# Shaping an antibody interface against ribosomal protein L29

The antibody Fv covered a mostly helical surface of 50S ribosomal protein L29 from Hyphomicrobiales: two helical stretches and the short loop between them. Small hydrophobic side chains lay there among histidines and charged residues.

Target sequence: MATIVRLSQEQITQLLDEADSMENALKELHAELVDIGTPKETVARFARVHDRFTAVMTFLRRQRELGA

Starting Fv: VH: EVQLVQSGAEVKKPGESLKISCKGSGYTFIFYLIGWVRQMPGKGLEWMGIIYPKDSLIRYSPSFQGQVTISADKSITTAYLQWSSLKASDTAMYYCARDTDLDSWALEYWGQGTLVTVSS VL: DIVMTQTPLSSPVTLGQPASISCRSSQSVKDSGGNTQLSWLQQRPGQPPRLLIYKVSNRLSGVPDRFSGSGAGTDFTLKISRVEAEDVGVYYCMQWVGKSVTFGGGTKVEIK

This is the structural model for those sequences.
Amino acid sequence: MATIVRLSQEQITQLLDEADSMENALKELHAELVDIGTPKETVARFARVHDRFTAVMTFLRRQRELGA
Amino acid sequence: EVQLVQSGAEVKKPGESLKISCKGSGYTFIFYLIGWVRQMPGKGLEWMGIIYPKDSLIRYSPSFQGQVTISADKSITTAYLQWSSLKASDTAMYYCARDTDLDSWALEYWGQGTLVTVSS
Amino acid sequence: DIVMTQTPLSSPVTLGQPASISCRSSQSVKDSGGNTQLSWLQQRPGQPPRLLIYKVSNRLSGVPDRFSGSGAGTDFTLKISRVEAEDVGVYYCMQWVGKSVTFGGGTKVEIK
């Protein structure tokens, strides 16, 4: 029999704090990639990774709101 | 189809503020750079700056740093160029342009332009 | 800043004859991956600019094959093999490496 573990609202909030920190790091990396003259394709790949991360953050915010 | 539609012509006096707009449609707005280009009457093209709307990364040409503000509103897919205090020397055509889908740094799509006239 | 120098300033051409436009950059216009980020724009009278050529020699879709780009290092050329009435306008070279974007001064092509 599998045990199902649910994240608490506090755990979801802690994950969102970490995700906000990572979002700031992604913005800083984007700025660096642009400033050093990175090829278009590489910057475009970064943008797609960043968008996937944004989708994860949206999911976590929704989970917090449903439990609040 | 990708379109950039700019706000209408403006006639202003020195010292007035102004915010002109560039609305993008037919593409995913947040993934493309929007650049602003000035063309003074009878003159060539001048780069003003860029914005990446997803994360609000902005870079200005050194000539325009502190002279204008570039911004975007992702919810209405619109980029902006703004002056706090216009000068007669700001009289020009202003274009917005979007970068290409191609594996290249180039400006592929252009707005129709916004003519700004500043005179006393 | 990378300065882009275009010659000639004006190119009056007989209809059906070739035109050649030169652009020189003050330094390399290669990105960190070795790609030469040099474009050509056309601005017809009363119209916004239009992208013709990207990365030196690649024609954008819908650009006639009478337009060709070439060059290496810091010296680049746009050629129109047979000028048509619709080709009248001002042509600009443009470099875009990183946050730096610079245009050439423009070359006016006109029918004489």
């Amino acid at each position: 029999m599998a045990t199902i573990v649910r994240l608490s609202q506090e755990q979801i909030t802690q994950l969102l704090d970490e995700a906000d920190s990572m979002e700031n790091a992604l913005k800083e990396l984007h700025a660096e990639l642009v400033d050093i003259g990175t090829p278009k394709e590489t910057v475009a790949r970064f943008a797609r990774v960043h968008d996937r991360f944004t989708a994860v953050m949206t999911f976590l915010r929704r989970q917090r709101e449903l439990g609040a | 189809e990708v379109q950039l539609v700019q706000s209408g012509a403006e006639v202003k006096k020195p010292g007035e503020s102004l915010k002109i707009s560039c609305k993008g449609s037919g593409y995913t707005f947040i993934f493309y750079l929007i650049g602003w280009v000035r063309q003074m009457p009878g003159k060539g093209l001048e780069w003003m700056g860029i914005i990446y709307p997803k994360d609000s990364l902005i870079r200005y040409s050194p000539s325009f740093q502190g002279q204008v503000t570039i911004s975007a509103d992702k919810s209405i897919t619109t980029a902006y160029l703004q002056w706090s205090s216009l000068k007669a020397s700001d009289t020009a055509m202003y274009y917005c342009a979007r970068d290409t889908d191609l594996d290249s740094w180039a400006l592929e799509y252009w707005g129709q332009g916004t003519l700004v006239t500043v005179s006393s | 800043d990378i300065v882009m120098t275009q010659t000639p300033l004006s190119s009056p051409v007989t209809l059906g004859q070739p035109a050649s436009i030169s652009c020189r950059s003050s330094q390399s216009v290669k990105d960190s991956g070795g790609n030469t980020q040099l474009s050509w724009l056309q601005q017809r009278p009363g119209q916004p600019p239009r992208l013709l050529i990207y990365k030196v020699s690649n024609r954008l879709s819908g650009v006639p094959d009478r337009f060709s780009g070439s060059g290496a290092g810091t010296d680049f050329t746009l050629k129109i093999s047979r000028v048509e009435a619709e080709d009248v306008g001002v042509y600009y070279c443009m470099q875009w490496v990183g946050k730096s974007v610079t245009f050439g001064g423009g070359t006016k092509v006109e029918i004489k």

All structures and binding outcomes here were computed, not measured. Binder residues are labelled HC (heavy chain) or LC (light chain), and the others belong to the target. Numbering is sequential along each chain.

At the start, CDR-H1 and CDR-H2 lay against the helices around His30 and Asp51, CDR-H3 surrounded Lys40, and CDR-L1 met the loop at Gly37 and Pro39. This Fv was the first baseline, the best design so far, on which substitutions were made and judged.

## Design 1

All told, the variant changing HC aspartate 55 to histidine, HC threonine 100 to tryptophan and LC glycine 98 to methionine was predicted to bind far more weakly. HC Asp55 had hydrogen-bonded to His30, HC Thr100 had made a backbone hydrogen bond with Lys40, and LC Gly98 had grazed Val34 and Gly37. Every replacement was larger, so crowding was plausible, but no reliable bound structure emerged to show it.

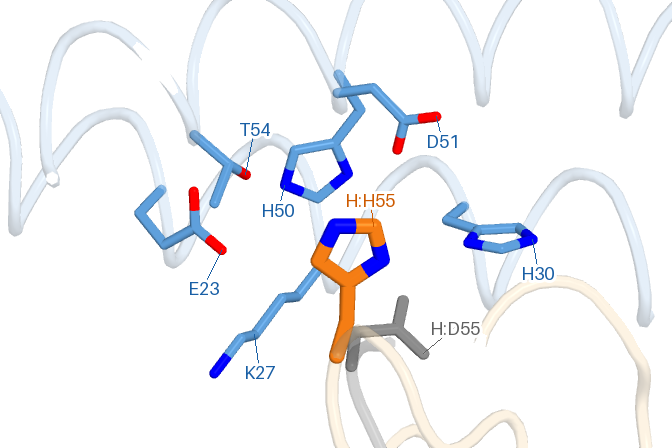
HC aspartate 55 to histidine, with the old side chain gray, the new one orange and target residues, including Lys27 and His30, blue. Throughout, dashed lines are the polar contacts of just the one model drawn; a bond that most other predictions lack is treated as absent in the text.

## Design 2

Following substitution of HC leucine 57 to isoleucine, HC aspartate 103 to glycine and HC tryptophan 105 to tyrosine, predicted binding was sharply reduced. HC Leu57 had rested on His30, Ala31 and Val34, HC Asp103 on Glu41, and HC Trp105 on Lys40 and Val43. The tryptophan had also hydrogen-bonded to the Thr38 backbone. Tyrosine may not have filled both roles, though the variant's placement was too uncertain to tell.

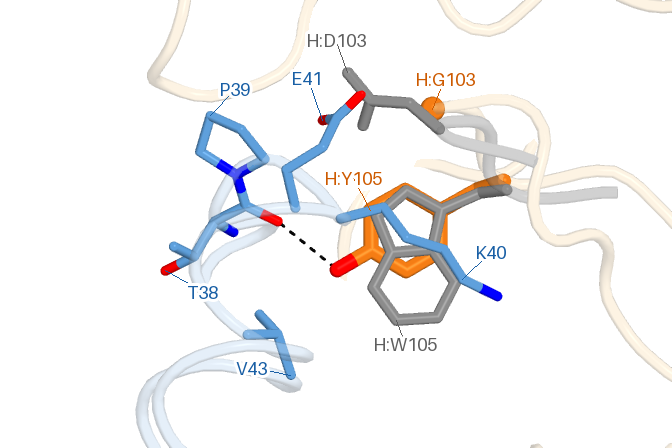
HC tryptophan 105 to tyrosine and HC aspartate 103 to glycine, beside target Thr38, Lys40, Glu41 and Val43.

## Design 3

According to the prediction, changing HC lysine 54 to histidine made the binder no better or worse at holding the target. The lysine's salt bridge to Asp51 and hydrogen bond to Thr54 disappeared, while the histidine lay against Ala47 and His50. Ring packing may have offset the polar losses. The baseline stayed.

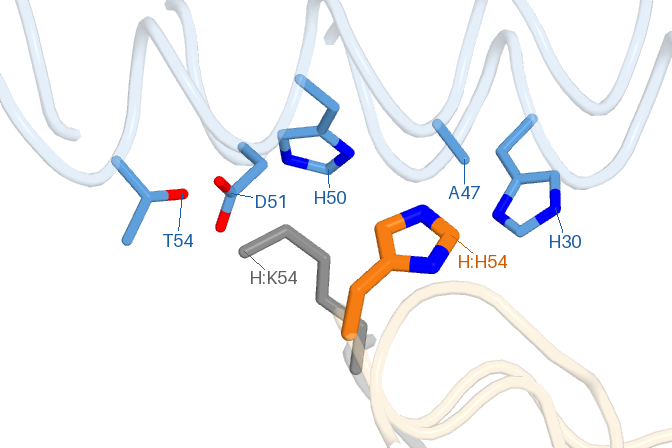
HC lysine 54 to histidine, near target Ala47, His50, Asp51 and Thr54.

## Design 4

The likely effect of changing HC aspartate 55 to glycine, HC leucine 57 to valine and LC aspartate 31 to glutamate was much weaker modelled binding. The HC residues had covered the helix from Lys27 to Val34, and LC Asp31 had touched Pro39. Shorter HC side chains perhaps left that helix exposed, but there was no dependable structure to check.

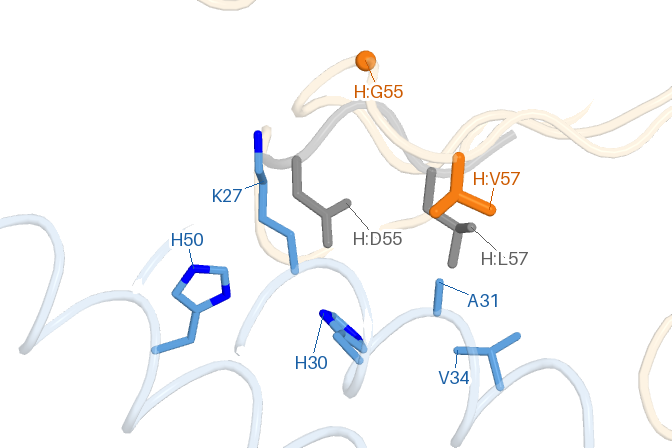
HC leucine 57 to valine and HC aspartate 55 to glycine, facing target Lys27, His30, Ala31 and Val34.

## Design 5

Overall, the variant changing HC phenylalanine 31 to methionine, HC lysine 54 to glycine and LC lysine 99 to leucine was expected to bind more weakly. HC Phe31 had covered Ala47 and Asp51, while LC Lys99 had only brushed Val34 and Asp35. Glycine could not supply the packing or salt bridge of HC Lys54, although the new contacts remained unresolved.

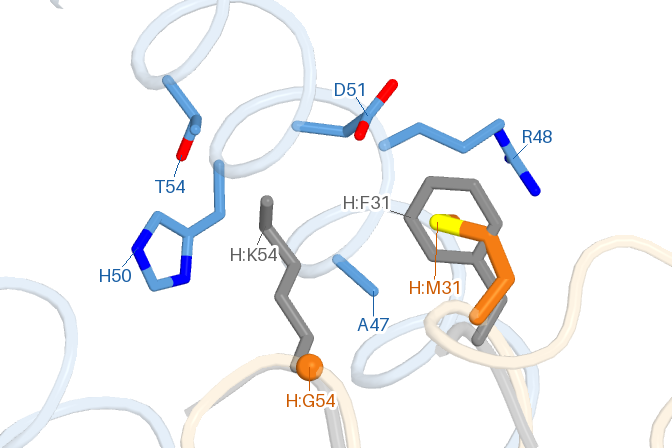
HC phenylalanine 31 to methionine and HC lysine 54 to glycine, near target Ala47, His50 and Asp51.

## Design 6

After substitution of HC lysine 54 to leucine, HC serine 104 to aspartate and HC tryptophan 105 to phenylalanine, computed binding was greatly reduced. HC Ser104 had made a backbone hydrogen bond with Lys40. Leucine lacked the charge to pair with Asp51, and phenylalanine had no side-chain donor for Thr38. Any of these changes could have mattered, and the complex could not be modelled reliably.

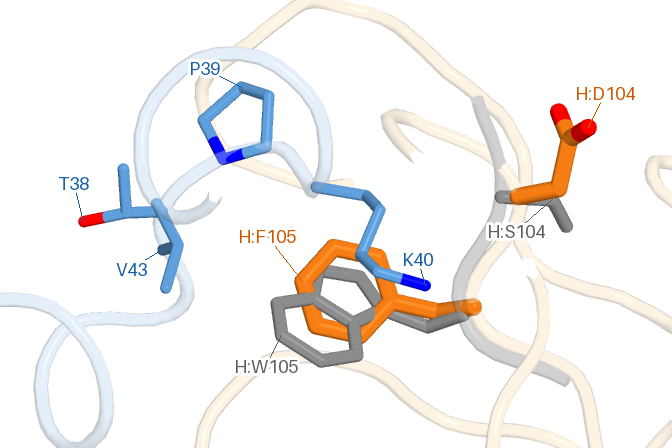
HC tryptophan 105 to phenylalanine and HC serine 104 to aspartate, overlaid on the baseline pose near target Thr38, Lys40 and Val43.

## Design 7

According to the prediction, changing HC tyrosine 32 to histidine, HC lysine 54 to histidine and LC serine 32 to threonine made the binder better at holding the target. HC His54 traded the salt bridge for hydrogen bonds to His50 and the Asp51 backbone. LC Thr32 kept serine's hydrogen bonds to Gly37 and added packing there, plausibly through its methyl group. HC position 32 had no steady contact before or after.

Since HC His54 alone had been neutral, the gain probably needed at least one companion substitution. All three entered the baseline.

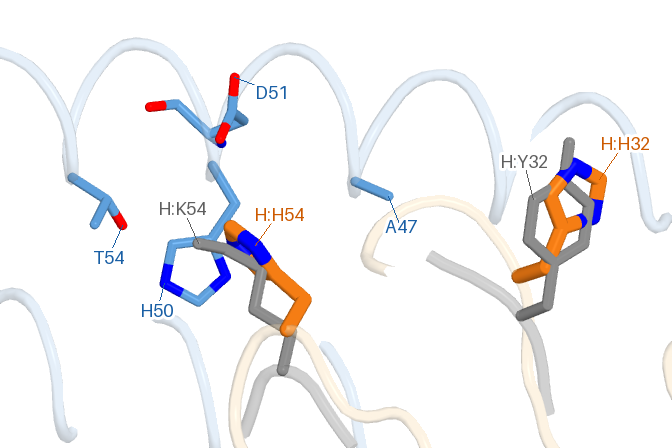
HC lysine 54 to histidine and HC tyrosine 32 to histidine, with target Ala47, His50 and Asp51.

## Design 8

The expected effect of changing HC tyrosine 52 to leucine was far weaker binding. This CDR-H2 ring had lain against His30 and Val34. The variant found no convincing placement, suggesting that a branched aliphatic side chain could not replace the broad, flat tyrosine.

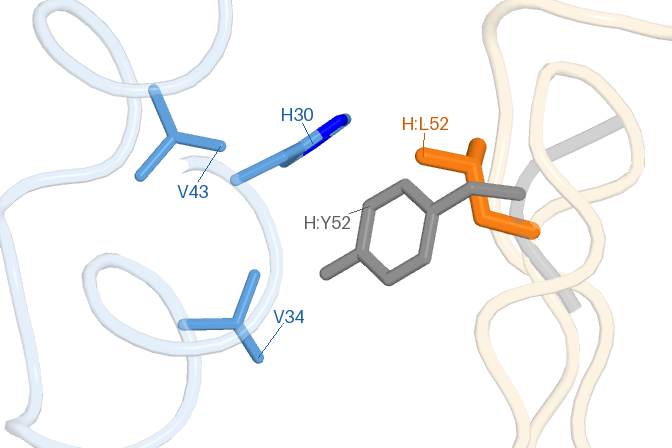
HC tyrosine 52 to leucine, near target His30, Val34 and Val43.

## Design 9

All told, the variant changing HC serine 56 to valine, HC arginine 59 to phenylalanine and LC threonine 32 to alanine was predicted to bind about as well as the baseline. HC Val56 gained a backbone hydrogen bond with Lys27. HC Phe59 exchanged the Asp35 salt bridge for contact with Ala31 and Val34, and LC Lys99 paired with Asp35 instead. LC Ala32 kept only the backbone-to-backbone bond to Gly37. Gains and losses apparently balanced, and the substitutions were not kept.

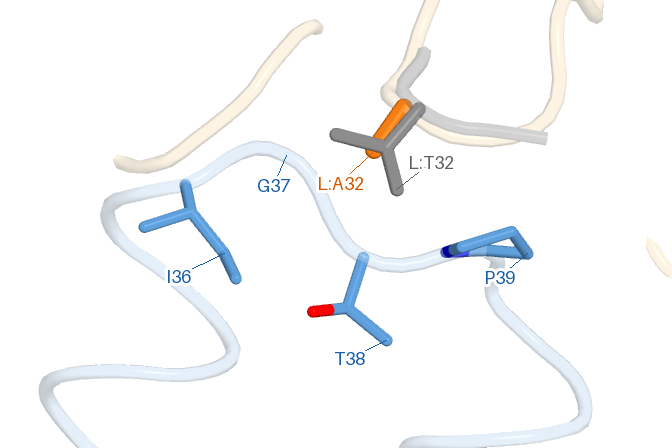
LC threonine 32 to alanine, beside target Gly37, Thr38 and Pro39.

## Design 10

Following substitution of HC serine 104 to lysine, predicted binding was reduced. The serine had only skimmed Lys40, whereas the lysine made a backbone hydrogen bond with Arg62 in a different binding pose. A long, positive side chain may have been unwelcome beside Lys40.

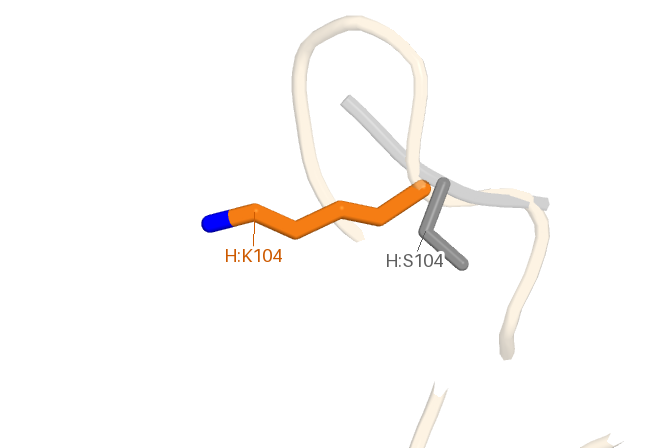
HC serine 104 to lysine, with the baseline binder overlaid on the new pose and no target residue close enough to draw.

## Design 11

In the prediction, changing LC glycine 33 to isoleucine made the binder much worse at holding the target. The glycine had made only glancing contact with Pro39, and the variant had no trustworthy bound structure. CDR-L1 may have needed glycine's small size or backbone freedom.

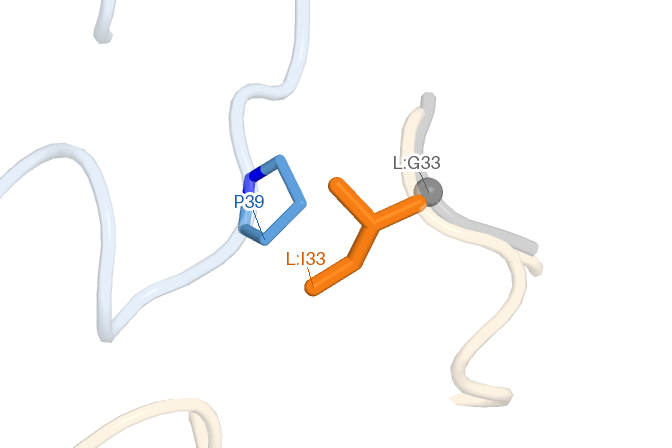
LC glycine 33 to isoleucine, overlaid on the baseline pose beside target Pro39.

## Design 12

The likely effect of changing HC phenylalanine 31 to tyrosine, HC aspartate 55 to isoleucine and HC leucine 102 to aspartate was stronger modelled binding. HC Ile55 gave up hydrogen bonds to nestle against Lys27, His30 and Ala31, whose carbon-rich surfaces could suit a hydrophobic partner. Nearby, HC Tyr52 gained a hydrogen bond to His30.

HC Tyr31 hydrogen-bonded to Asp51 but lost contact with Ala47 and Arg48. HC Asp102 kept the backbone bond with Lys40 and placed a complementary charge nearby. This design could not separate their contributions, and all three joined the baseline.

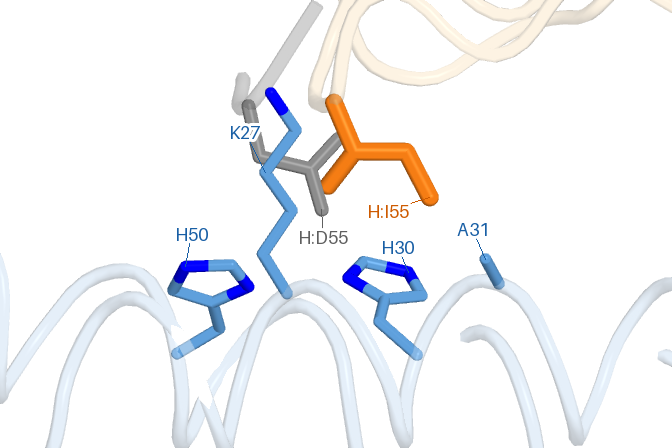
HC aspartate 55 to isoleucine, with target Lys27, His30, Ala31 and His50.

## Design 13

Overall, the variant returning HC tyrosine 31 to phenylalanine was predicted to bind more strongly. Both this residue and HC His54 lost hydrogen bonds to Asp51 and gained packing against Ala47. Covering that small nonpolar patch seemed worth more than the polar bonds. This became the baseline, and it implied that the previous gain came from HC Ile55, HC Asp102 or both.

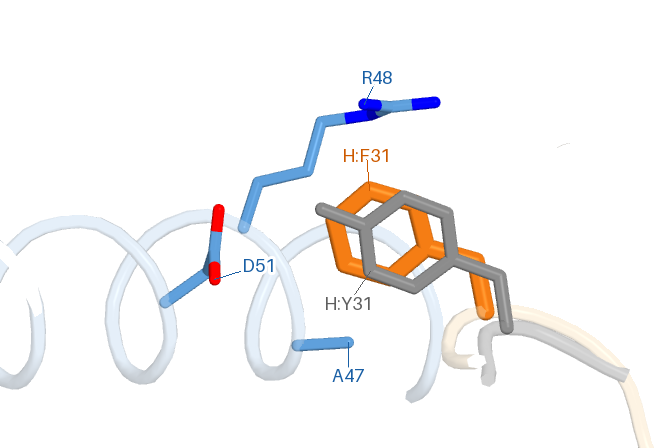
HC tyrosine 31 to phenylalanine, near target Ala47, Arg48 and Asp51.

## Design 14

Following substitution of HC histidine 54 to aspartate, computed binding was severely reduced. Histidine had spanned both helices, touching His30, Ala47, His50 and Asp51. Aspartate scarcely reached His30, and HC Phe31 lost contact with Ala47. Lost packing and repulsion from Asp51 were both plausible causes.

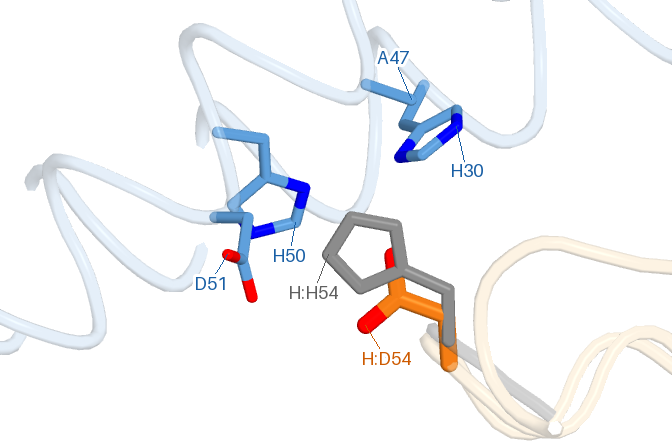
HC histidine 54 to aspartate, with target His30, Ala47, His50 and Asp51.

## Design 15

According to the prediction, changing HC phenylalanine 31 to tyrosine, HC threonine 100 to isoleucine and LC tryptophan 96 to phenylalanine made the binder worse at holding the target. HC Tyr31 again bonded to Asp51, but had already fared worse than phenylalanine. HC Ile100 lost threonine's hydrogen bonds to Lys40, and HC Asp102 lost its own, which may have added to the cost. Neither residue at LC position 96 steadily touched the target.

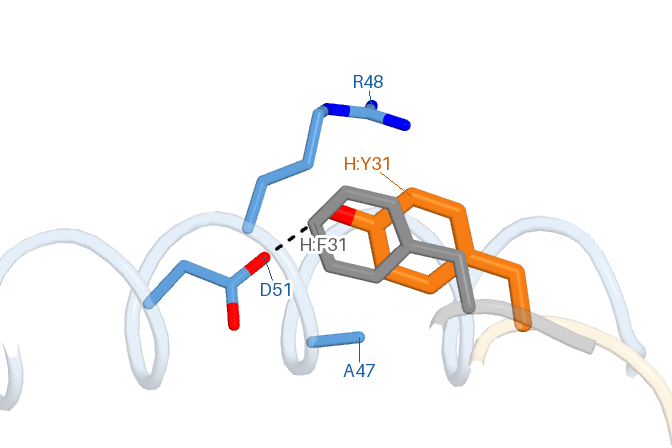
HC phenylalanine 31 to tyrosine, near target Ala47, Arg48 and Asp51.

## Design 16

The expected effect of changing LC valine 97 to alanine was weaker binding. Both residues at this CDR-L3 position merely grazed Gly37, so the contacts did not explain the result.

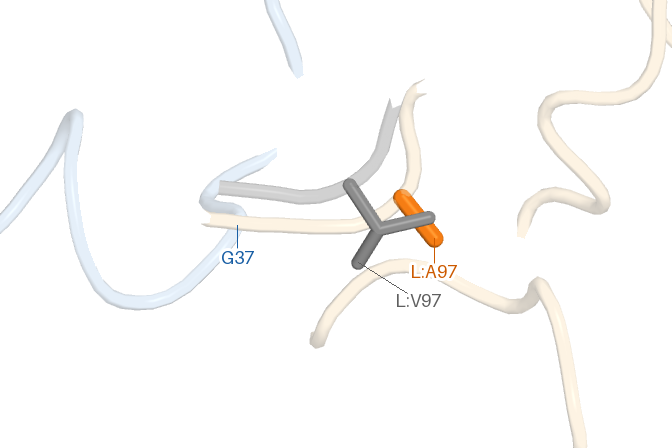
LC valine 97 to alanine, near target Gly37.

## Design 17

All told, the variant changing HC phenylalanine 31 to tyrosine, HC tyrosine 52 to asparagine and LC threonine 32 to tyrosine was predicted to bind far more weakly. It restored the less favored HC Tyr31, removed the ring against His30 and Val34, and added bulk where LC Thr32 had met Gly37. With the bound structure uncertain, no single cause could be assigned.

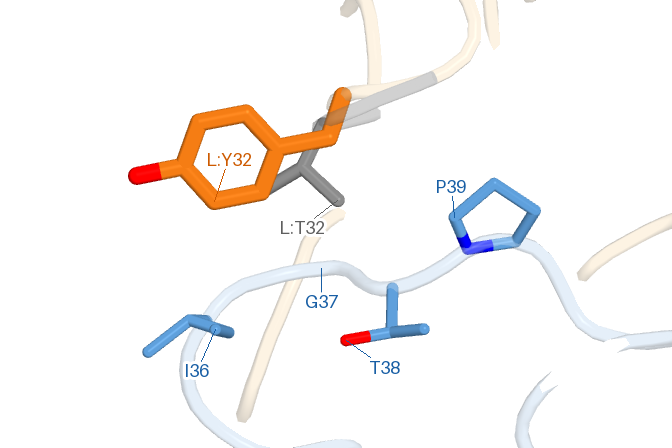
LC threonine 32 to tyrosine, beside target Gly37, Thr38 and Pro39.

## Design 18

After substitution of HC isoleucine 55 to arginine, HC serine 104 to tyrosine and LC threonine 32 to valine, predicted binding was greatly reduced. Arginine brought positive charge to a position facing Lys27, tyrosine enlarged a residue bordering Lys40, and valine had no hydroxyl for Gly37. These remained possible explanations, since the variant could not be placed reliably.

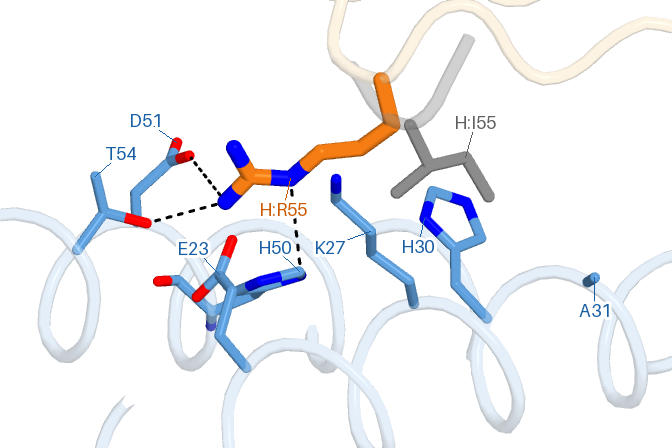
HC isoleucine 55 to arginine, with target Lys27, His30, Ala31 and His50.

## The best design and what this target favored

Design 13 was best overall, with much stronger predicted binding than the start and a moderately confident interface. It carried HC tyrosine 32 to histidine, HC lysine 54 to histidine, HC aspartate 55 to isoleucine, HC leucine 102 to aspartate and LC serine 32 to threonine.

Final Fv: VH: EVQLVQSGAEVKKPGESLKISCKGSGYTFIFHLIGWVRQMPGKGLEWMGIIYPHISLIRYSPSFQGQVTISADKSITTAYLQWSSLKASDTAMYYCARDTDDDSWALEYWGQGTLVTVSS VL: DIVMTQTPLSSPVTLGQPASISCRSSQSVKDTGGNTQLSWLQQRPGQPPRLLIYKVSNRLSGVPDRFSGSGAGTDFTLKISRVEAEDVGVYYCMQWVGKSVTFGGGTKVEIK

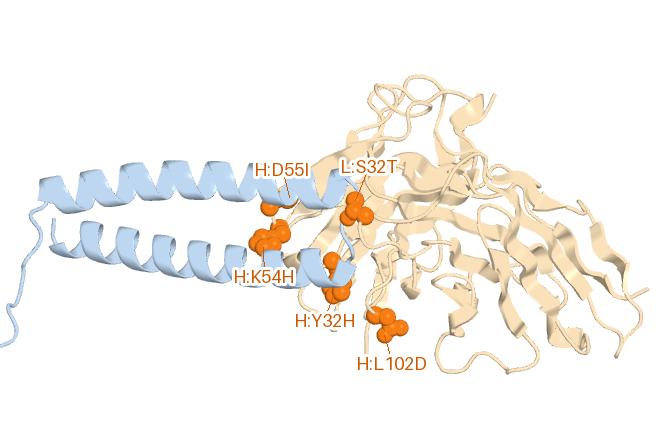
The final complex, with the target pale blue, the binder pale orange and side chains that differ from the start as orange spheres.

Across the helices, the predictions favored rings and hydrophobic packing: HC Phe31 over Ala47, HC Tyr52 against His30 and Val34, and HC His54 beside His50 and Asp51, where lysine had done about as well in the starting design. HC Ile55 and HC Leu57 covered Ala31, though neither was tested alone.

Around the loop, the favored interface was more polar. HC Asp99 formed a salt bridge with Lys40, supported by hydrogen bonds from HC Thr100 and HC Asp102 and packing from HC Trp105. HC Arg59 paired with Asp35, and the small, hydroxyl-bearing LC Thr32 held the Gly37 backbone.

The clearest warnings came from single substitutions. The predictions favored avoiding tyrosine at HC 31, leucine at HC 52, aspartate at HC 54 and lysine at HC 104. They also favored keeping LC Gly33 and LC Val97, however little those residues touched the target.